The target was a polymerase beta nucleotidyltransferase domain-containing protein from Desulfobacteraceae.

Target sequence: MTEDKKMIENLKKIFHELQHYFIFVYLFGSLARKDHTESSDLDIAVYVEENIKQDYFDIKSELYLQLSRALKINRIDIVVMNQCQNLMLLNNIITHGQLIYEKDQSARIEYEQKISHNAIDFKHQRKRVMGV

Starting minibinder sequence: MSEIEEEELSEEELEEALEYLAKKAKDNPESFMRFVRKVLRRIIKDGDSEEEFKALVYFVHRQLPDLPEEEIEAILKKMLEEMKKQ

Predicted structure:
């Protein structure tokens, strides 16, 4: 418990230092699992600034290097939501994830509404086998 | 003839396989290769940390869930060993 709160505090500090890259950030996976072991997984989803010129993987790489050093060899997964094509994963992140950094609330809410709508629309398309 | 050609082709095939993995994970294979080399270099400086290597394998596999983790691990391990010769 105290270790988890210290980890989240460290994450927030890292993302504040990297604020020029990110609009909002979720912690996911670990939030849904309270029977977490000591070799914890860190699952982070980031939404990158829209007009940034750097390659998204270079940004992900810089984040990985900082997280792995600060958190001392945890299993880390980083999802860049801007380029993620897995609609069901994205819907799960916005629904069950913990928001840990936010620079622009309106942008986040707009994004979440877009993902939720697309997830619902995807389900309706599959249900419409009979046309008329 | 065979051993030398196989080793050279293996290194080129390894680089091509890693570029293929990078293309599957993102559009820029050069960025992926730069990342992998940077982390492997840190692993070497940290004394060939097994935990750091397994963490890298895990991270890369999450980007490429359709590929067997063992294949990714084998490619990264061979790259690590090659970089230690430099």
């Amino acid at each position: 418990m105290t270790e988890d709160k210290k980890m989240i505090e460290n994450l927030k500090k890292i993302f504040h230092e990297l604020q020029h890259y990110f609009i909002f950030v979720y912690l996911f996976g670990s939030l849904a699992r309270k029977d977490h072991t000591e070799s914890s997984d860190l699952d982070i989803a980031v939404y990158v600034e829209e007009n940034i010129k750097q390659d998204y993987f270079d940004i992900k790489s810089e984040l990985y290097l900082q997280l792995s050093r600060a958190l001392k060899i945890n299993r880390i997964d980083i999802v860049v939501m801007n380029q993620c094509q897995n609609l069901m994963l994205l819907n799960n992140i916005i629904t069950h994830g913990q928001l840990i950094y936010e620079k622009d609330q309106s942008a986040r809410i707009e994004y979440e509404q877009k993902i939720s709508h697309n997830a619902i629309d995807f389900k309706h398309q599959r249900k419409r086998v009979m046309g008329v | 003839m065979s051993e030398i050609e196989e080793e050279e082709l293996s290194e080129e095939e390894l680089e091509e396989a890693l570029e293929y993995l990078a293309k599957k994970a993102k559009d820029n294979p050069e960025s992926f290769m730069r990342f992998v080399r940077k982390v492997l270099r840190r692993i070497i400086k940290d004394g060939d940390s097994e935990e750091e290597f397994k963490a890298l394998v895990y991270f890369v596999h999450r980007q490429l869930p359709d590929l067997p983790e063992e294949e990714i691990e084998a490619i990264l391990k061979k790259m690590l060993e090659e970089m230690k010769k430099q």

All structures and effects described here were computed, and none was confirmed by experiment.

The Asn28→Val + Arg42→Thr mutant was built from the starting binder and was predicted to bind more weakly. Arg42, on the binder's helix 2, had hydrogen-bonded to target Ser68 and the Leu65 backbone, despite lying against the similarly charged Arg69. The shorter threonine made no steady contact. Val28, in a loop, gained packing on target Phe57, apparently too little to compensate. The starting binder remained the working design.

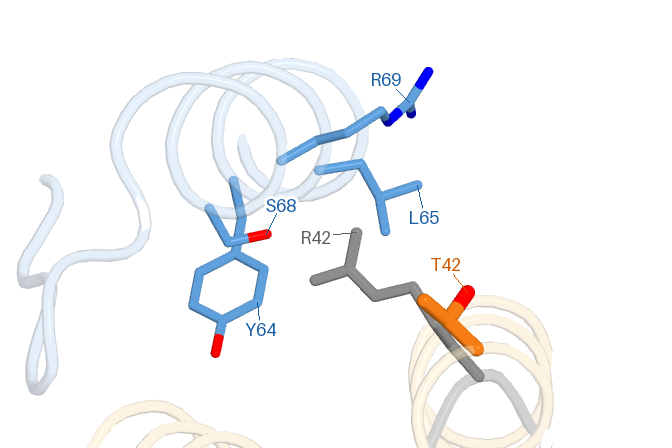
Arg42→Thr near target Tyr64, Leu65, Ser68 and Arg69, with the old side chain gray, the new one orange and target residues blue. Throughout, dashed lines are the polar contacts of just the one model drawn; the discussion ignores those that don't recur across predictions.

When Ser31→Ile + Phe35→Arg + Tyr58→Arg + Gln63→Tyr was introduced, predicted binding declined sharply, and the complex could not be modelled reliably. Ser31 had hydrogen-bonded to target Asp55 and Asp58, and Phe35 had rested on target Phe57, Ser61 and Tyr64. On helix 3, Tyr58 had packed against target Arg75 and Ile76, and Gln63 had bonded to target Lys60. Putting charges in place of interface rings was plausibly costly, though no mutation was isolated.

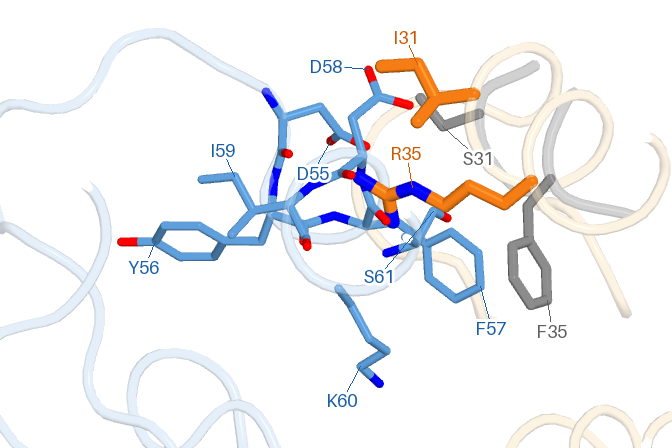
Phe35→Arg and Ser31→Ile, overlaid on the earlier pose, beside target Asp55 through Ser61.

Glu3→Tyr + Lys38→Arg pushed predicted binding upward. On helix 2, Arg38 kept the lysine's packing on target Leu65 and added a salt bridge to target Glu62, probably helped by its longer reach. Loop position 3 had no steady target contact in either form, making Arg38 the likelier contributor. This mutant became the working design.

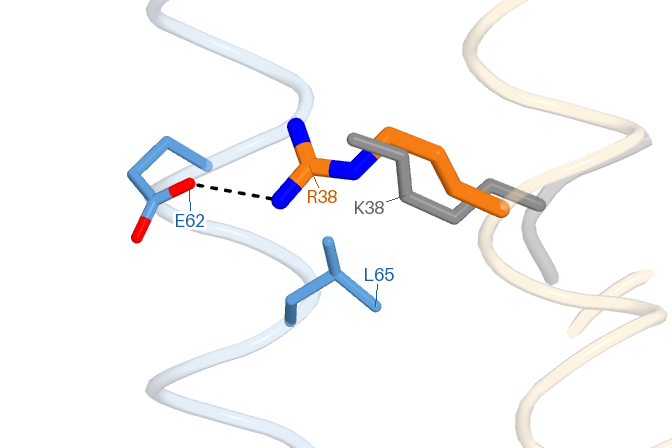
Lys38→Arg with target Glu62 and Leu65.

The Glu15→Asp + Arg42→Glu mutant, built from the working design, was a much weaker binder in the prediction. Glu42 turned a like-charge pairing with target Arg69 into a salt bridge, but gave up the arginine's hydrogen bonds to target Leu65 and Ser68. Position 15, on helix 1, stayed clear of the target. The trade did not readily explain so large a drop, and neither mutation was kept.

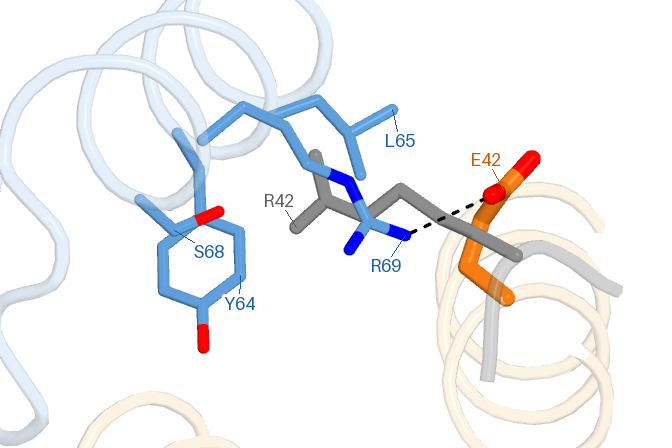
Arg42→Glu among target Tyr64, Leu65, Ser68 and Arg69.

With Tyr20→Trp + Lys54→Gln introduced, computed binding held about steady. Neither position, on helices 1 and 3 respectively, engaged the target consistently before or after. A hydrogen bond from binder Ser31 to target Asp58 appeared without evident benefit, and the working design was unchanged.

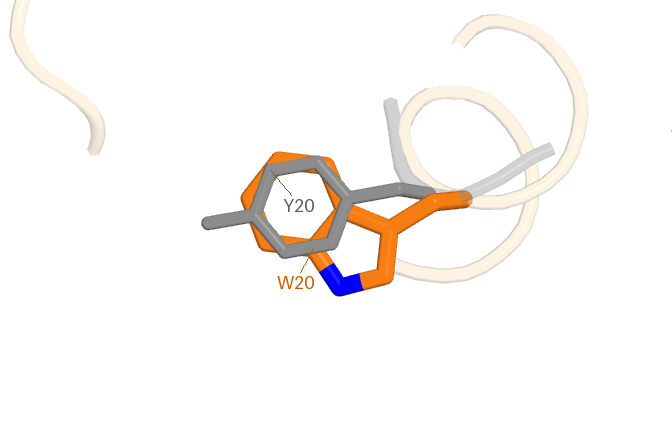
Tyr20→Trp, with no target residue near enough to draw.

Glu51→Arg + Phe59→Tyr drove predicted binding far downward. Both sites lay on helix 3. Arg51 gained hydrogen bonds to target Ser68 and Asn74, while Tyr59 bonded to target Ser61 and lost the phenylalanine's packing on target Lys60 and Ile78. Meanwhile, binder Phe35 left target Phe57, and binder Arg42 lost its hydrogen bonds. The new polar contacts seemed to come at the expense of the existing fit, and the mutant was set aside.

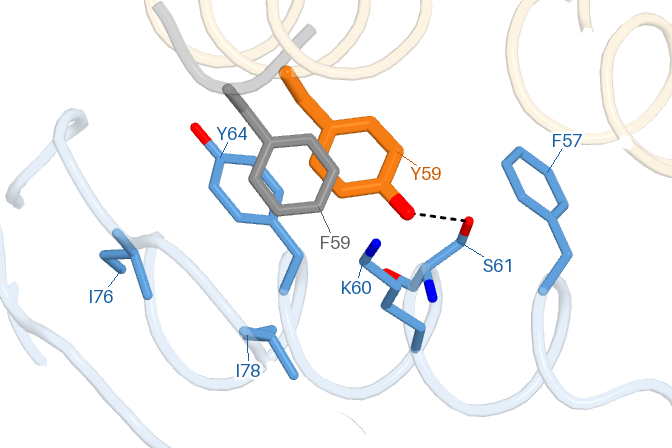
Phe59→Tyr amid target Phe57, Lys60, Ser61, Tyr64, Ile76 and Ile78.

The Arg38→Phe + Tyr58→His mutant was expected to be much weaker than the working design, and its placement on the target was uncertain. Phenylalanine could not preserve the salt bridge from Arg38 to target Glu62. Histidine offered less reach than Tyr58, which had hydrogen-bonded to target Asp41 and leaned on target Arg75. Either loss could have mattered.

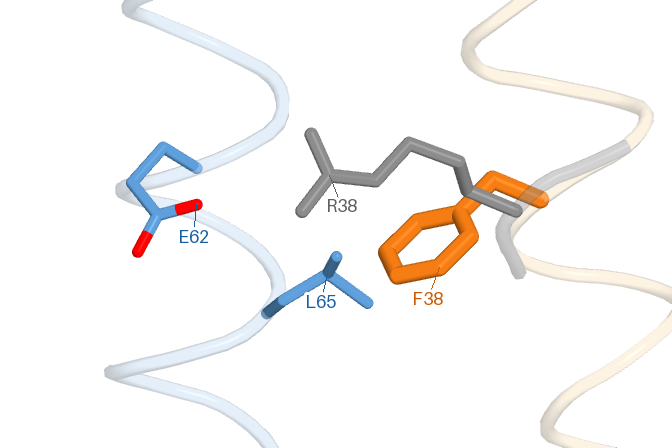
Arg38→Phe next to target Glu62 and Leu65.

When Arg34→Phe + Asp46→Arg + Phe59→Tyr + Arg62→Asp went into the working design, predicted binding fell steeply, with no dependable binding mode. Binder Arg34, Asp46 and Arg62 had formed salt bridges with target Asp58, Arg69 and Asp77, respectively. The charge reversals at 46 and 62 would have made attraction into repulsion in the old arrangement, and Tyr59 brought a hydroxyl to a largely hydrophobic site. Their separate effects were unresolved.

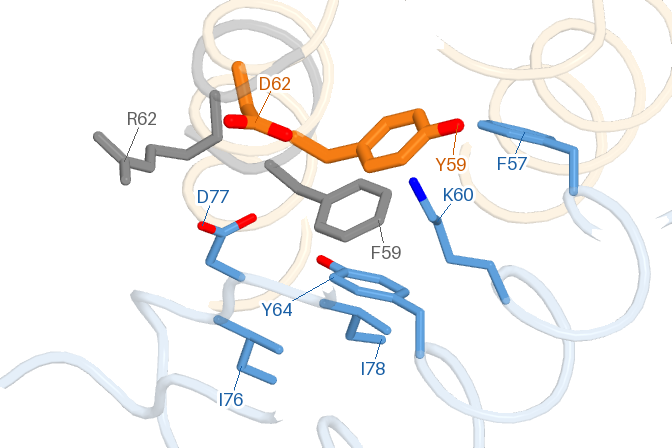
Phe59→Tyr and Arg62→Asp, overlaid on the earlier pose, with target Phe57, Lys60, Tyr64, Ile76, Asp77 and Ile78.

Phe32→Ile + Phe35→Met + Asp46→Glu + Phe59→Met sent computed binding far downward and left the docking uncertain. Binder Phe32 and Phe35 had covered target Phe57, and binder Phe35 and Phe59 had met target Tyr64. The replacements stayed hydrophobic, and Glu46 kept the charge that had paired with target Arg69. This suggested that the flat shape of the rings mattered as well as their hydrophobicity.

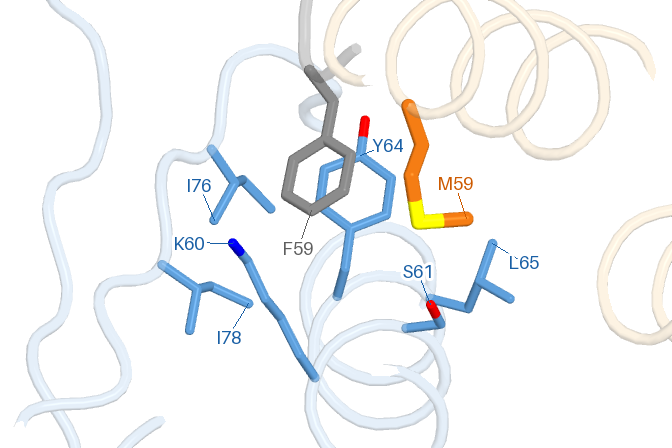
Phe59→Met with target Lys60, Ser61, Tyr64, Leu65, Ile76 and Ile78.

The Phe35→Val + Arg42→Ala mutant was modelled as a far weaker binder than the working design, without a trustworthy position on the target. Both mutations shortened side chains on helix 2. Valine was probably too small to span target Phe57, Ser61 and Tyr64, and alanine offered no polar group to target Ser68 or Arg69.

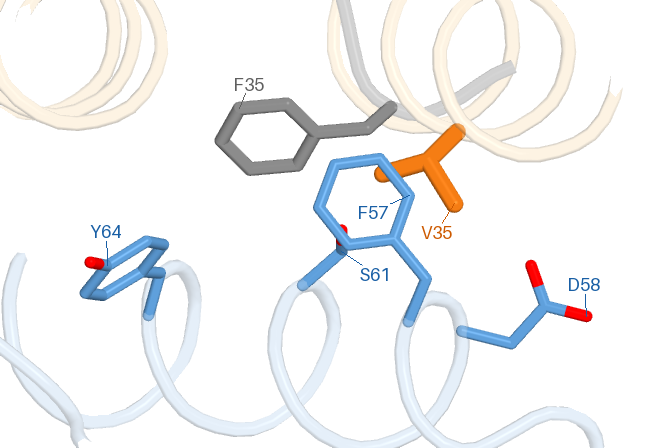
Phe35→Val facing target Phe57, Asp58, Ser61 and Tyr64.

When Arg42→Glu + Glu51→Phe was introduced, predicted binding improved. Glu51 had only grazed target Asn74, whereas Phe51 lay across target Ser68, Lys72, Ile73 and Asn74, giving helix 3 a broad new foothold. Glu42 again paired with target Arg69. Binder Phe35 and Val39 moved from target Tyr64 to Leu65, and binder Glu52 packed on target Arg69. Since Glu42 had fared poorly alongside Asp15, the new ring was the more plausible source of the gain. Both mutations entered the working design.

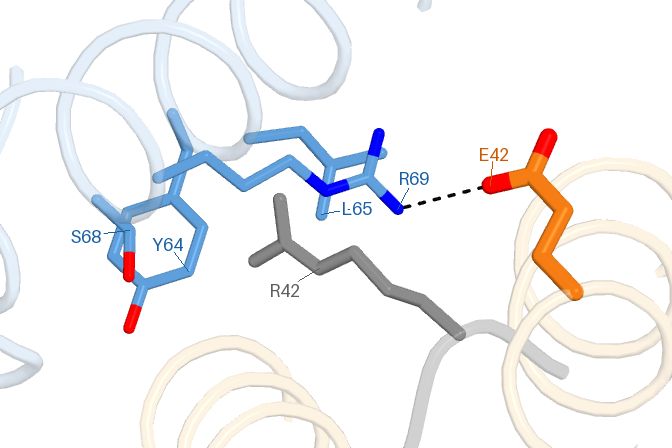
Arg42→Glu beside target Tyr64, Leu65, Ser68 and Arg69.

Val39→Pro + Glu52→Gly pushed predicted binding steeply downward, and no convincing complex emerged. Val39 had packed on target Leu65, and Glu52 had formed a salt bridge with target Arg69. Proline interrupts helical hydrogen bonding and glycine loosens a helix, so the mutations may have unsettled both binding helices as well as those contacts.

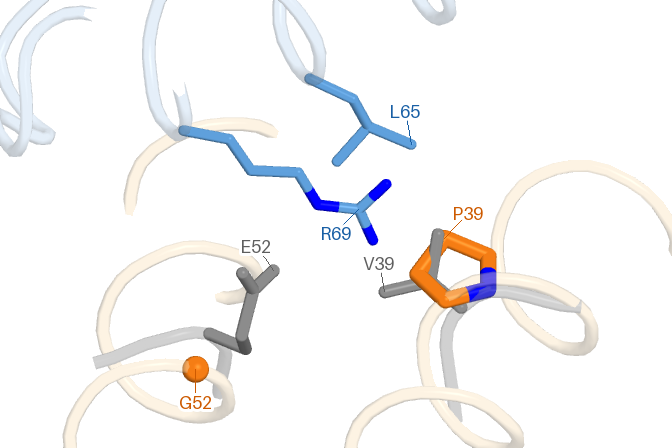
Val39→Pro and Glu52→Gly, overlaid on the earlier pose, with target Leu65 and Arg69.

The Phe51→Glu + Ala55→Gln mutant was built from the working design and was predicted to be much weaker. Glu51 only brushed target Lys72. Ala55, on helix 3, had sat against target Tyr64 with a backbone hydrogen bond to it, while the longer glutamine bonded to target Ser68 and the Lys72 and Asn74 backbone. The binder shifted, separating its Glu52 from target Arg69. Lost ring packing and crowding at 55 were both plausible causes.

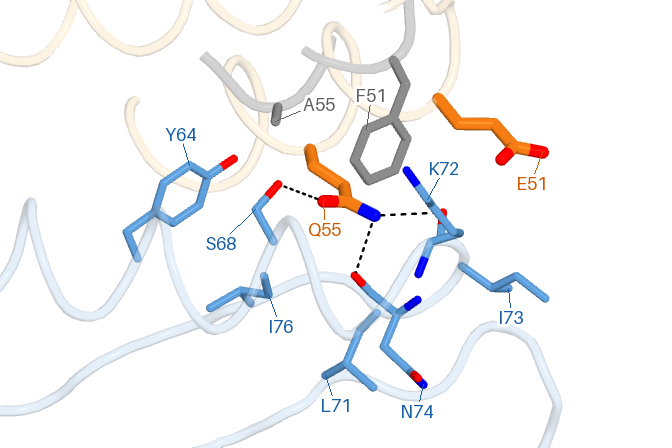
Ala55→Gln and Phe51→Glu with target Tyr64, Ser68, Leu71 through Asn74, and Ile76.

On introducing Ala55→Leu + Tyr58→His, computed binding declined sharply. Leu55 kept the contacts with target Tyr64 and also reached Leu65 and Ser68. His58, however, touched only target Asn74, losing the tyrosine's packing on target Tyr64 and Arg75 and its hydrogen bond to target Asp77. Binder Arg62 switched from target Asp77 to Asp41, and binder Phe35 left target Phe57. Bulk at 55 may have displaced the helices while the smaller ring weakened their hold.

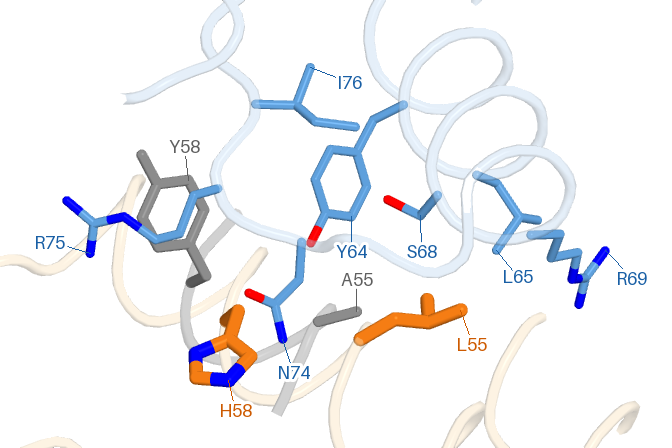
Tyr58→His and Ala55→Leu with target Tyr64, Leu65, Ser68, Arg69, Asn74, Arg75 and Ile76.

Phe51→Trp + Phe59→Trp moved predicted binding far downward. Trp51 gained target Arg69 but lost Ile73 and Asn74. Trp59 kept target Phe57, Ser61 and Tyr64 but lost Lys60, and binder Phe35 again came off target Phe57. At least one site apparently could not accommodate a larger ring, so the working design kept both phenylalanines.

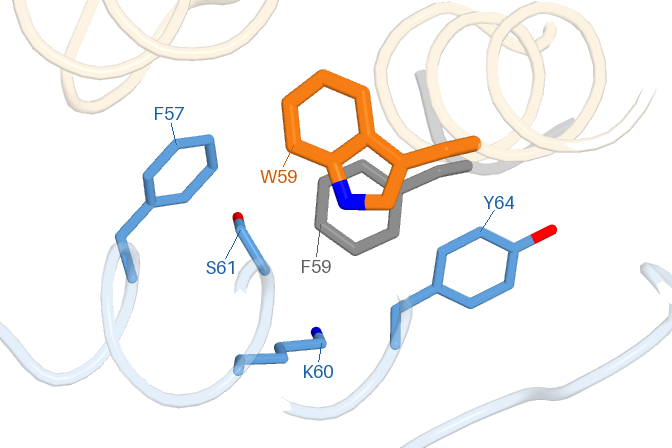
Phe59→Trp against target Phe57, Lys60, Ser61 and Tyr64.

The Glu42→Asp + Arg62→Lys mutant was neither clearly stronger nor weaker than the working design in the prediction. Asp42 maintained the salt bridge to target Arg69, and Lys62, on helix 3, maintained the one to target Asp77. Charge seemed to matter more than exact shape at these sites. Neither mutation was carried forward.

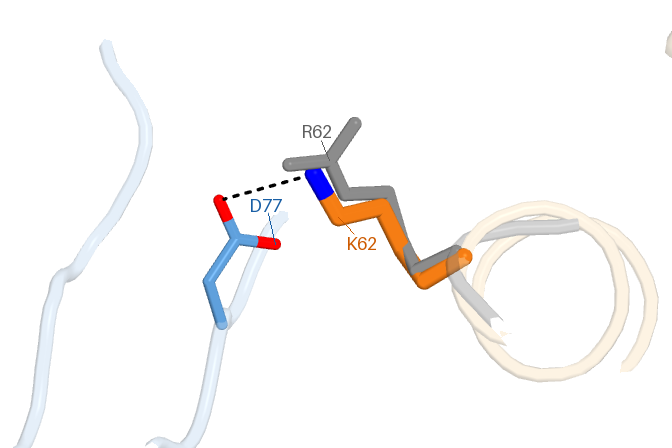
Arg62→Lys with target Asp77.

When Gln63→Glu + Met79→Ile was introduced, predicted binding stayed about level. Glu63 replaced a hydrogen bond to target Lys60 with a salt bridge and packed on target Phe57. Position 79, on helix 4, remained outside the interface. The cost of stripping water from the new charge may have offset its attraction, and the working design stood.

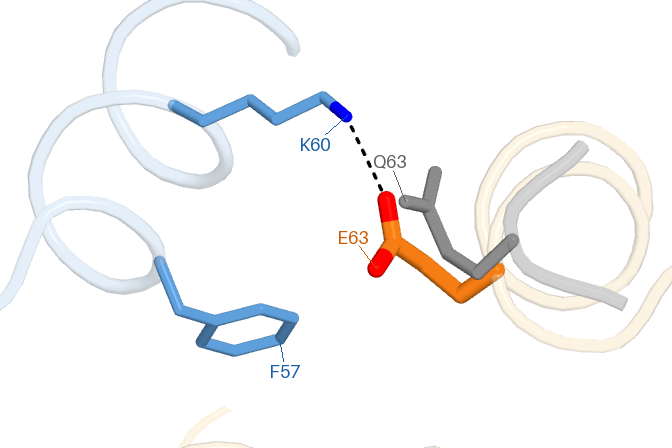
Gln63→Glu with target Phe57 and Lys60.

Asp27→Val + Arg34→Asn + Lys54→Gln + Gln63→Glu pushed predicted binding upward. In the loop before helix 2, Val27 packed on target Phe57 as the aspartate had, but offered the ring a nonpolar partner. Asn34 gave up the salt bridge to target Asp58, Gln54 stayed at the margin near target Asn74, and Glu63 again paired with target Lys60. Binder Phe51 lost contact with target Asn74. Gln54 and Glu63 had each appeared in mutants with little effect, which made Val27 an appealing explanation, though an unisolated one. All four mutations were kept.

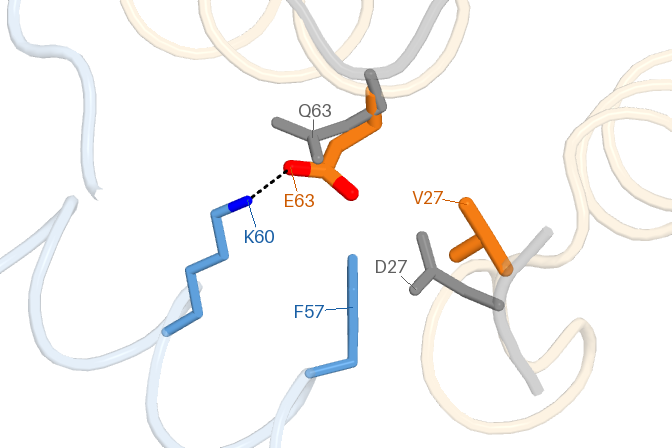
Gln63→Glu and Asp27→Val with target Phe57 and Lys60.

That mutant was the best overall, with a confidently modelled interface and far better predicted binding than the start. It carried Glu3→Tyr + Asp27→Val + Arg34→Asn + Lys38→Arg + Arg42→Glu + Glu51→Phe + Lys54→Gln + Gln63→Glu.

Final sequence: MSYIEEEELSEEELEEALEYLAKKAKVNPESFMNFVRRVLREIIKDGDSEFEFQALVYFVHRELPDLPEEEIEAILKKMLEEMKKQ

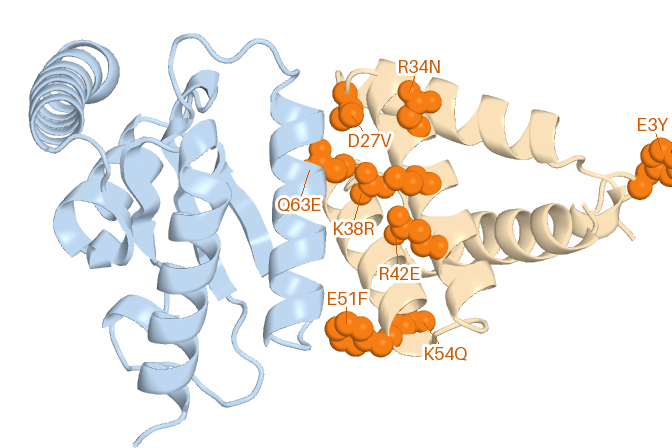
The final complex, with the target pale blue, the binder pale orange and side chains that differ from the start as orange spheres.

The predictions favored a closely fitted hydrophobic center against the target's helical face at Phe57, Ser61, Tyr64 and Leu65. The binder supplied it with phenylalanines at 32, 35 and 59, valines at 27 and 39, and a small alanine at 55. Binder Phe51 extended the packing to target Ser68, Lys72 and Ile73, while binder Tyr58 spanned target Tyr64 and Asn74 through Asp77, using both its ring and its hydroxyl.

Around that center, the favored design had positive side chains at binder 38 and 62, facing target Glu62 and Asp77. It had negative ones at 52 and, alongside Phe51, at 42, both facing target Arg69. Binder Asn28 and Ser31 hydrogen-bonded to target Asp55 and Asp58. Glutamine or glutamate at 63 served target Lys60, and the salt bridge from 34 appeared dispensable.

Because mutations always came in groups, the cautions applied to combinations. The predictions disfavored mutants that replaced the central phenylalanines, even with tyrosine or tryptophan, or that enlarged Ala55, replaced Tyr58, reversed the charges at 46 and 62, or put proline and glycine into the binding helices. Extra hydrogen bonds did not make up for disturbed packing.